The target was a DUF3052 domain-containing protein from Streptomyces.

Target sequence: MSDCGDRLGFTRGQLVLEIGEDDDVDDDVRSSIEQVIGRTLLDEDHEGEVDVVLFWFRLGDGDLADLLMDALGRLADGGRVLLLTPNPGKPGHVDTDEIVGAAPSAGGLAAGTIAAGAWTATRLVRPTAPDARG

Starting nanobody (VHH), numbered sequentially along the chain: QLQLVESGGGLVQPGGSLRLSCAASGFTISKVRTAWVRQPHGKGLEYIATIRGRSGKIYYSDSVKGRFTISRDNAKNTLYLQMNSLKPEDTAMYYCARLYFRPLRGREYKGQGTQVTVSS

Computed backbone of the complex, before any changes:
């Protein structure tokens, strides 16, 4: 079985909200995540904070900064957005520079990428305050 | 090529029943959100029944809840709407639609529609 859920940093019991689920998502990635966390992915009916927002985004789905702001707003403390975008050469591919550029406007910080099949996962977090002593 | 073809509309008396069908091609209905949407003449669109792809969760508007049933045959890639206890206010053009998640609500594809007329 794929270790994708472990490589993407999921752990058992996490609440994971899925946004942008459609026929083009990677079902092996979805299944791997559900196996690791031990529950199904949550949909937009879920109210309350979550540990991770799993966000499948394609160029043309909307304003990335606005959508990321909404997604970051759903996080519990220490949570993250895992933004999945199609790989280069696939329909809807989003350049890494666009993601990095949108993150500050959304109130977040891009913090690395991980391969996830035909998708690339970019981790986004709310930035920590600068060290006040320095 | 994405296609949605509605059928099964017609003229029916109040209290009657109709079953609408929507044959889909170019996408897999069990993996996307689909809906029945109706438009009375000269009025706006009303989303009356929605079924989510992988989860299969179903939602109805208050105007049809208890009278209409959305269903699908995933092997035939076909969406259905069973309409019972029809009323004159159900008269409308009925469309099936492929929907996106909530932030992209304006990005939908619907077929040409099938007319339902409920009249004495």
């Amino acid at each position: 079985m794929s270790d994708c859920g472990d490589r993407l940093g999921f752990t058992r019991g996490q609440l994971v909200l899925e946004i942008g689920e459609d026929d083009d998502v990677d079902d092996d990635v979805r299944s791997s995540i559900e196996q690791v966390i031990g529950r199904t992915l949550l949909d937009e009916d879920h109210e309350g904070e979550v540990d991770v927002v799993l966000f499948w985004f394609r160029l043309g789905d909307g304003d990335l900064a606005d959508l990321l702001m909404d997604a970051l707003g759903r996080l519990a403390d220490g949570g993250r957005v895992l933004l999945l975008t199609p790989n280069p050469g696939k329909p809807g591919h989003v350049d890494t520079d666009e993601i990095v550029g949108a993150a500050p406007s959304a109130g977040g910080l891009a913090a690395g990428t991980i391969a996830a099949g035909a998708w690339t996962a970019t981790r986004l977090v709310r930035p920590t305050a600068p060290d006040a002593r320095g | 090529q994405l296609q949605l073809v509605e059928s099964g509309g017609g003229l029916v008396q109040p209290g009657g029943s109709l079953r609408l069908s929507c044959a889909a091609s170019g996408f897999t209905i069990s993996k996307v959100r689909t809906a029945w949407v109706r438009q009375p003449h000269g009025k706006g669109l009303e989303y009356i029944a929605t079924i989510r792809g992988r989860s299969g969760k179903i939602y109805y508007s208050d105007s049809v809840k208890g009278r209409f049933t959305i269903s699908r045959d995933n092997a035939k890639n076909t969406l259905y709407l069973q309409m019972n206890s029809l009323k004159p206010e159900d008269t409308a053009m009925y469309y099936c639609a492929r929907l996106y998640f909530r932030p992209l609500r304006g990005r939908e594809y619907k077929g040409q529609g099938t007319q339902v007329t409920v009249s004495s």

All structures, and all gains, losses and neutral effects, were computed rather than measured.

## Step 1: Arg98→Met, Leu104→Asn

The binder with these changes was expected to bind far less avidly than the parent, the best design so far (here, the starting nanobody). Binder Arg98 had formed salt bridges with target Asp22 and Asp23, whereas Leu104 had no stable partner. The variant could not be placed reliably, plausibly because uncharged methionine cannot pair with that acidic loop.

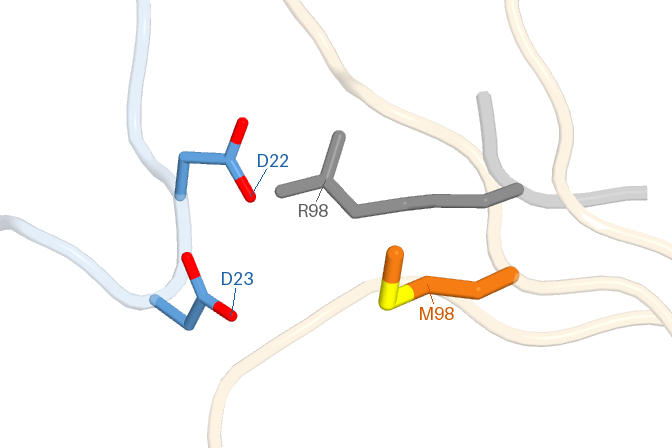
Arg98→Met beside target Asp22 and Asp23, with the old side chain gray, the new one orange and target residues blue. The close-ups each come from a single predicted structure, whose polar contacts are dashed; the text counts only contacts that most of the models share.

## Step 2: Tyr100→Phe, Pro103→Ala

When these changes were introduced, predicted binding held steady, and the parent was retained. Binder Phe100 grazed target Asp22 as tyrosine had, and Ala103 rested against target Leu67 as proline had. Neither the hydroxyl nor the proline ring appeared essential here.

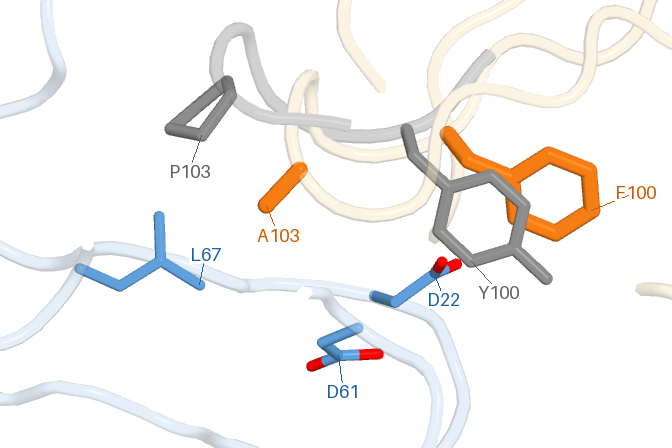
Pro103→Ala and Tyr100→Phe with target Asp22, Asp61 and Leu67.

## Step 3: Lys31→Tyr, Pro103→Ile

For this variant, modelled binding deteriorated sharply. Binder Lys31 had formed a salt bridge with target Asp27 and lain against Asp23, sharing a backbone hydrogen bond with it; Pro103 had contacted target Leu67. No dependable complex emerged. Loss of the lysine's charge may have contributed, although the branched isoleucine could also have been responsible.

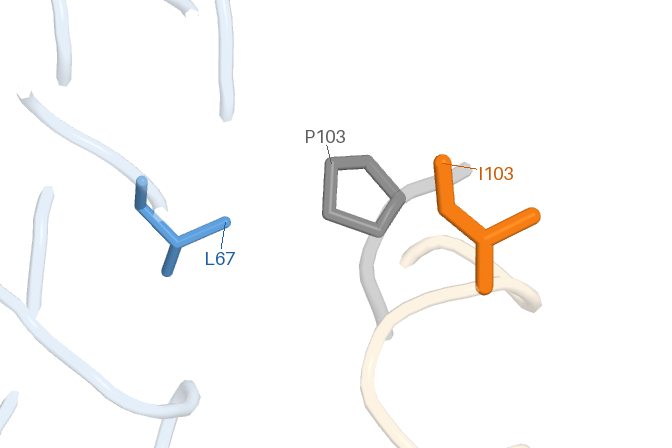
Pro103→Ile near target Leu67, with the variant superposed on the parent's pose.

## Step 4: Lys31→Asn, Lys57→Arg

The computed call for this pair was much worse. In the parent, Lys31 had paired with target Asp27, and Lys57 with target Asp43 and Asp45; the variant's position was uncertain. Because arginine preserved the charge at 57, the short, neutral asparagine at 31 was the likelier cause.

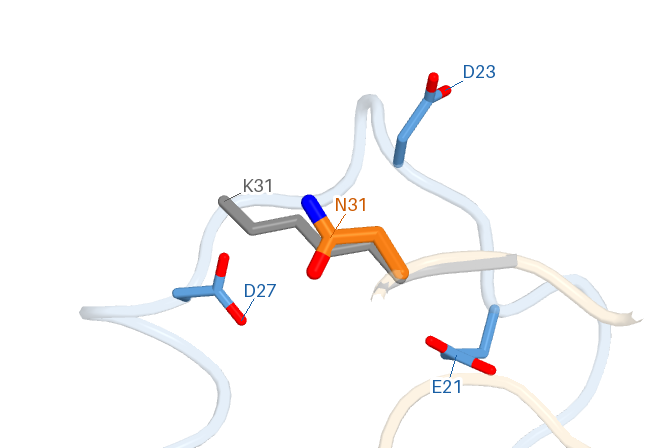
Lys31→Asn, overlaid on the parent's pose, with target Glu21, Asp23 and Asp27.

## Step 5: Arg98→Phe, Leu104→Pro

These changes were evaluated for their effect on binding, and the prediction was strongly unfavorable. No convincing binding mode was found. An aromatic ring could not reproduce the salt bridges from binder Arg98 to target Asp22 and Asp23, and proline may also have distorted the binder loop, even though Leu104 had made no lasting contact.

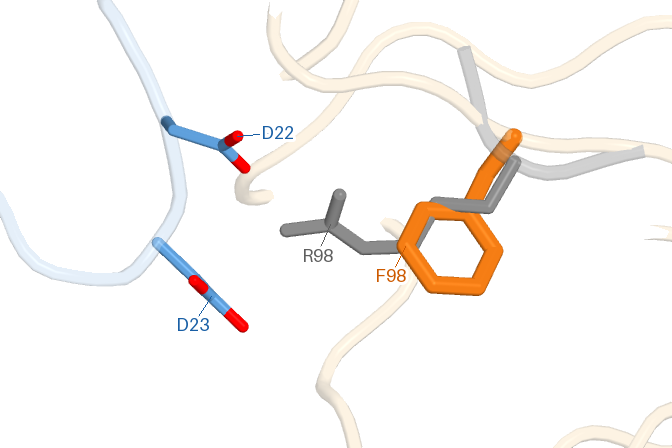
Arg98→Phe, overlaid on the parent's pose, with target Asp22 and Asp23.

## Step 6: Arg54→Gln, Tyr100→Leu

By the model's reckoning, this variant was a far weaker binder than the parent. Binder Arg54 had formed salt bridges with target Glu21 and Asp27, hydrogen-bonded to the Asp22 backbone, and packed against Glu21 and the like-charged Arg30. Tyr100 had only brushed target Asp22. The variant had no well-defined placement, probably reflecting glutamine's shorter reach and lack of charge.

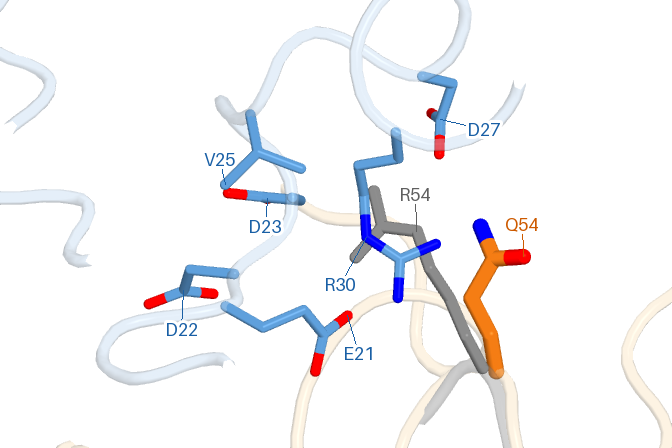
Arg54→Gln, overlaid on the parent's pose, with target Glu21, Asp22, Asp27 and Arg30.

## Step 7: Arg54→His, Pro103→Tyr

The binder with these changes was predicted to bind much less avidly than the parent. Its contacts could not be assigned. Histidine, short and mostly neutral, seemed ill suited to span target Glu21 and Asp27 as Arg54 had, while tyrosine added bulk where Pro103 had met target Leu67. Either could have mattered.

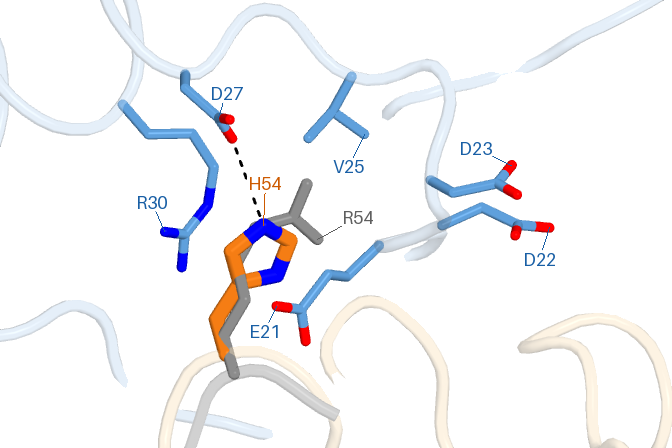
Arg54→His with target Glu21, Asp22, Asp27 and Arg30.

## Step 8: Leu104→Phe, Arg107→Lys

With these changes introduced, computed binding stayed about level, and the parent was kept. Neither leucine nor phenylalanine at binder position 104 engaged the target consistently. Lys107 gave up arginine's glancing contact with target Gly60 and Asp61, which apparently contributed little in this parent.

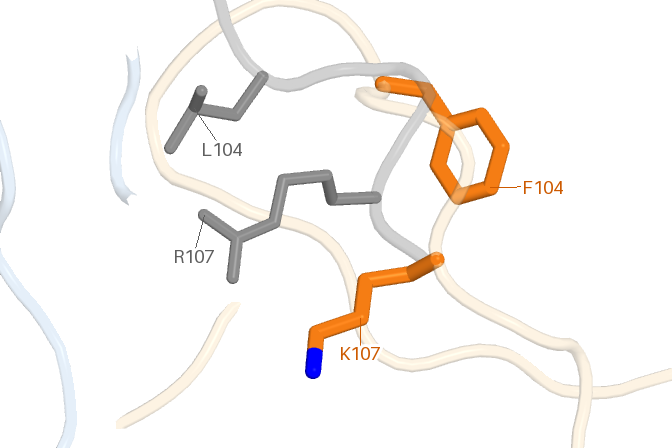
Leu104→Phe and Arg107→Lys, with the parent overlaid on the variant's pose and no target residue near enough to draw.

## Step 9: Arg54→Ser, Tyr100→Phe

For this variant, predicted binding deteriorated severely. No trustworthy complex was obtained. Phe100, at the margin of target Asp22, had been tolerated in step 2, which pointed to binder position 54: serine offered neither the length nor the charge to replace the salt bridges with target Glu21 and Asp27.

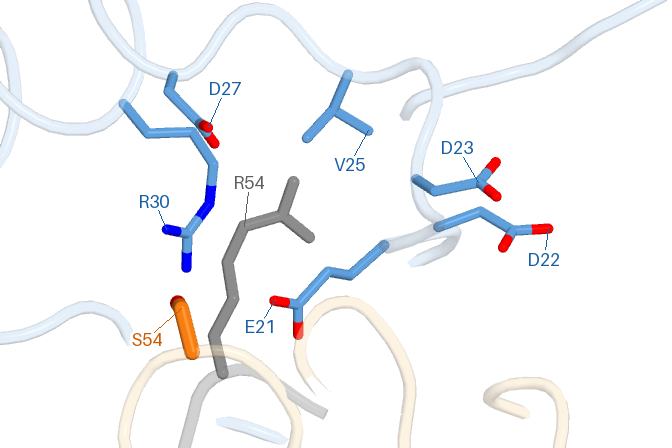
Arg54→Ser with target Glu21, Asp22, Asp27 and Arg30.

## Step 10: Phe27→Lys, Arg107→Leu

The computed call was no appreciable difference, so the parent remained. Binder Lys27 formed a salt bridge with target Asp23, which phenylalanine had only skimmed. However, Leu107 lacked arginine's faint contact with target Gly60 and Asp61, and binder Pro103 left target Leu67. The gain and losses may have cancelled.

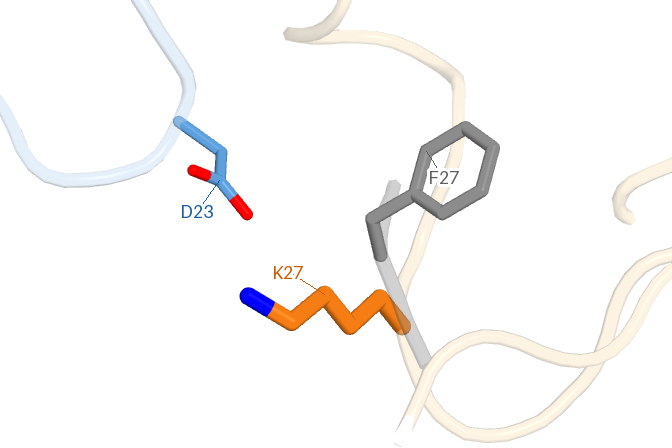
Phe27→Lys beside target Asp23.

## Step 11: Arg54→His, Tyr59→Lys

On evaluation, the predicted effect of this pair on binding was highly unfavorable. Binder Tyr59 had hydrogen-bonded to and packed against target Asp45. Lysine could in principle pair with that carboxylate, but the variant lacked a reliable placement. As in step 7, losing the Arg54 network around target Glu21 and Asp27 was a plausible cause.

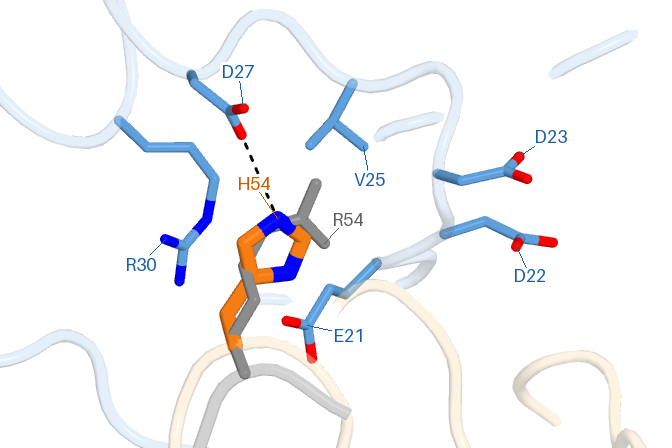
Arg54→His near target Glu21, Asp22, Asp27 and Arg30.

## Step 12: Lys31→Asn, Val32→Asp

The model rated this variant a much weaker binder than the parent. Binder Lys31 and Val32 had both lain against target Asp23, with Lys31 also bridging to Asp27. The new complex was poorly defined. Removing a positive charge and adding a negative one beside these carboxylates probably replaced attraction with repulsion.

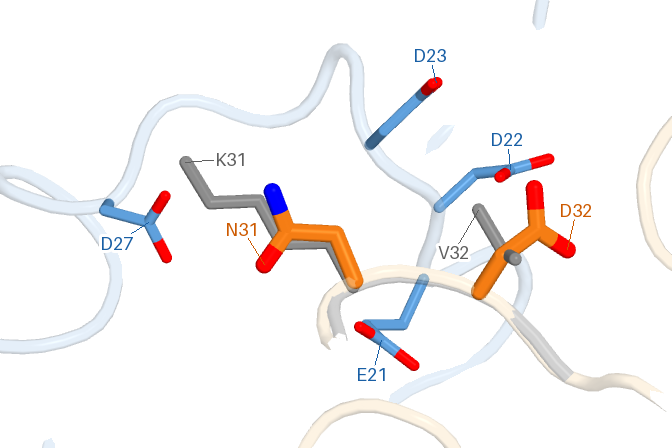
Lys31→Asn and Val32→Asp, overlaid on the parent's pose, with target Glu21, Asp22, Asp23 and Asp27.

## Step 13: Pro103→Gly, Leu104→Phe

The binder with these changes was expected to bind more avidly, and it became the parent. Where Pro103 had packed against target Leu67, Gly103 only brushed Ile19, Phe55 and Leu67, but Phe104, unlike leucine, settled against target Ile19 and Asp70. Binder Arg102 gained a salt bridge with target Asp22 and contact with the like-charged target Arg58, while binder Phe101 lost its packing against Ile19 and Gly20.

Phe104 had found no partner next to proline in step 8, suggesting that glycine's flexibility let the ring reach the target.

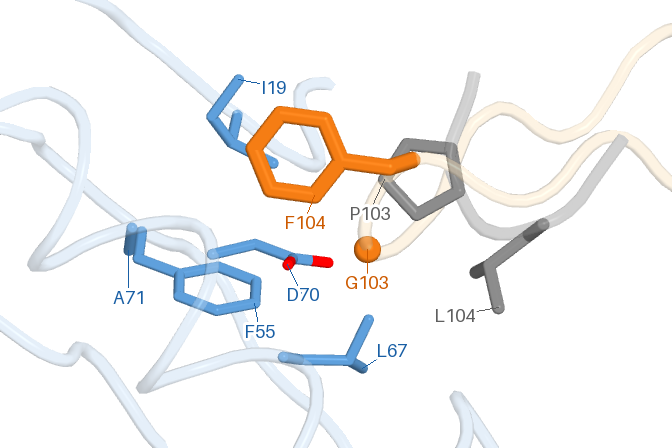
Leu104→Phe and Pro103→Gly with target Ile19, Phe55, Leu67, Asp70 and Ala71, the previous binder overlaid on the variant's pose.

## Step 14: Tyr100→Gln, Arg107→Lys

When these changes entered the new parent, predicted binding declined, and they were not kept. Binder Gln100 hydrogen-bonded to target Asp22, which tyrosine had merely grazed. In this parent, however, Arg107 had donated a hydrogen bond to the target Gly60 backbone, and lysine made no persistent contact. That loss may have outweighed the gain.

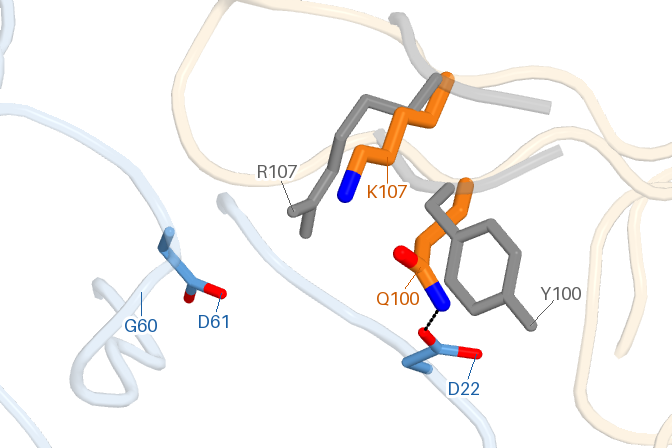
Arg107→Lys and Tyr100→Gln with target Asp22, Gly60 and Asp61.

## Step 15: Arg98→Tyr, Tyr100→His

For this variant, computed binding deteriorated greatly. Binder Tyr98 offered a hydrogen bond to target Asp22 in place of salt bridges to Asp22 and Asp23, while His100, like tyrosine, scarcely reached Asp22. Binder Lys57 lost its salt bridge with target Asp45, although Arg52 gained packing against target Asp43. Consistent with steps 1 and 5, a neutral residue seemed a poor substitute for Arg98.

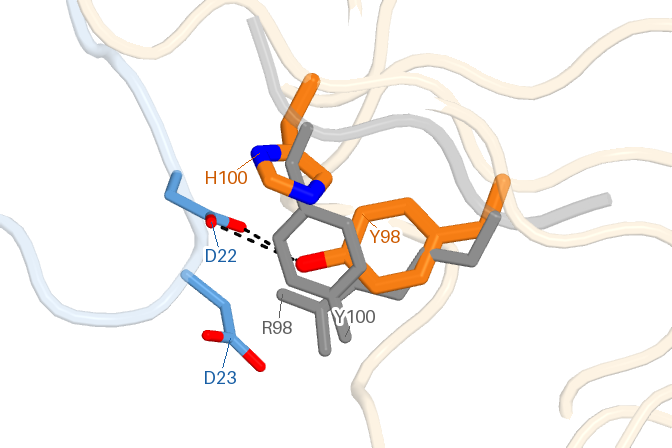
Arg98→Tyr and Tyr100→His with target Asp22 and Asp23.

## Step 16: Tyr100→Gln, Gly106→Tyr

The computed call was better, and both changes were carried forward. Binder Gln100 again turned a marginal contact with target Asp22 into a hydrogen bond. Tyr106 packed against and hydrogen-bonded to target Glu44, where glycine had made no stable contact. Binder Arg33 gained a salt bridge to target Glu21 and a hydrogen bond to its backbone, and Phe101 returned to target Ile19.

The contrast with step 14 could have reflected the tyrosine's reach, the retention of Arg107, or both.

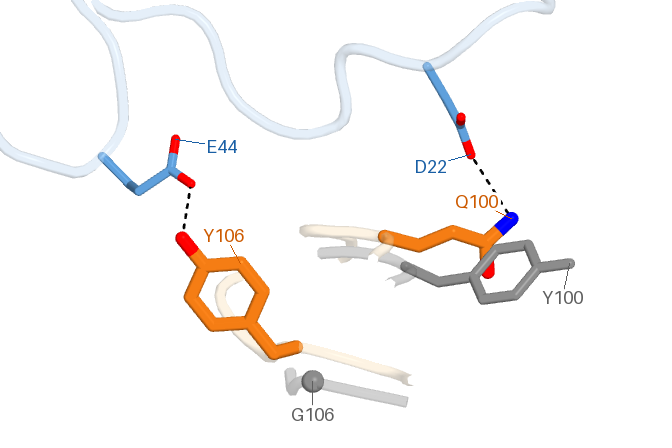
Tyr100→Gln and Gly106→Tyr with target Asp22 and Glu44.

## Step 17: Val32→Thr, Phe101→Pro

These changes were evaluated together, the predicted effect was favorable, and the variant became the parent. Binder Thr32 lay against target Asp23 as valine had. Phe101 had contacted target Ile19 and Glu44 and shared a backbone hydrogen bond with Gly20; Pro101 instead nestled against Gly20 and Asp22.

The binder backbone gained hydrogen bonds from Thr28 and Lys31 to target Asp23 and from Arg54 to target Glu21, while Arg33 lost its bonds to Glu21, and Gln100 its bond to Asp22. A polar threonine and a stiffer loop may have fitted this acidic stretch better, but their contributions were not separated.

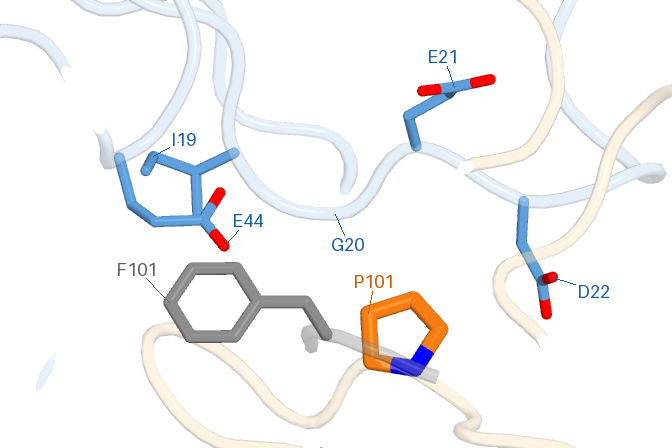
Phe101→Pro with target Ile19, Gly20, Glu21, Asp22 and Glu44.

## Step 18: Lys31→Glu, Thr32→Asp

By the model's reckoning, this variant bound far more weakly than the parent, which was retained. Both binder positions had contacted target Asp23, and Lys31 had paired with Asp27. The variant could not be positioned with confidence, presumably because the acidic surface repelled the new carboxylates.

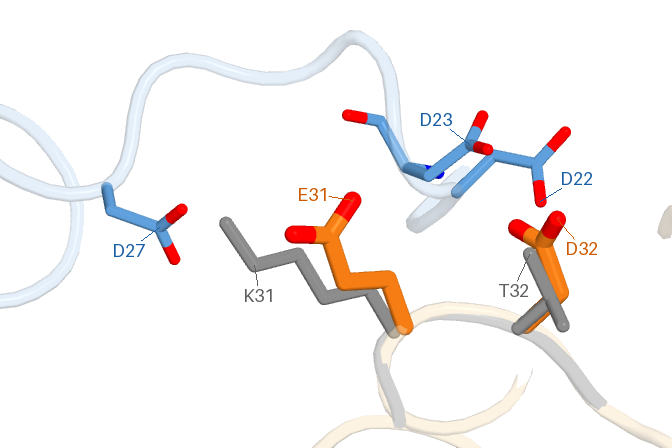
Lys31→Glu and Thr32→Asp, overlaid on the parent's pose, with target Asp22, Asp23 and Asp27.

## The resulting design and the target's preferences

The best design was the step 17 variant, carrying Val32→Thr, Tyr100→Gln, Phe101→Pro, Pro103→Gly, Leu104→Phe and Gly106→Tyr. It was predicted to bind far better than the starting nanobody, through a confidently modelled interface.

Final sequence: QLQLVESGGGLVQPGGSLRLSCAASGFTISKTRTAWVRQPHGKGLEYIATIRGRSGKIYYSDSVKGRFTISRDNAKNTLYLQMNSLKPEDTAMYYCARLQPRGFRYREYKGQGTQVTVSS

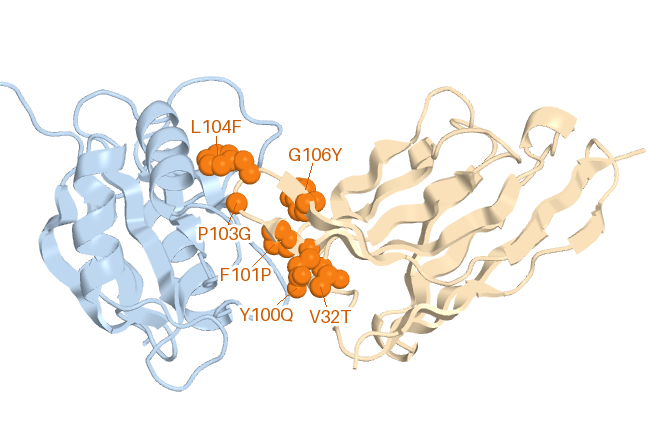
The final complex, with the target pale blue, the binder pale orange and side chains that differ from the start as orange spheres.

The predictions favored long, positively charged side chains facing two acidic patches. Binder Lys31, Arg54 and Arg98 engaged the patch formed by target Glu21, Asp22, Asp23 and Asp27. Binder Arg33, Arg52 and Lys57, assisted by a hydrogen bond from Tyr59, engaged target Asp43, Glu44 and Asp45, although this group was scarcely tested.

Around those charges, the favored binder had compact, uncharged Thr32 against target Asp23, Pro101 against target Gly20 and Asp22, and flexible Gly103 preceding aromatic Phe104, which covered target Ile19, Asp70 and Ala71. Binder Arg102 reached target Gly60 and Asp61. Gln100 and Tyr106 were favored together, although neither remained among the main final contacts. All adopted changes came in pairs and were supported only as combinations.

The predictions argued against replacing binder Lys31, Arg54 or Arg98 with neutral residues, and against placing acidic side chains at 31 or 32: every variant that did so fared far worse.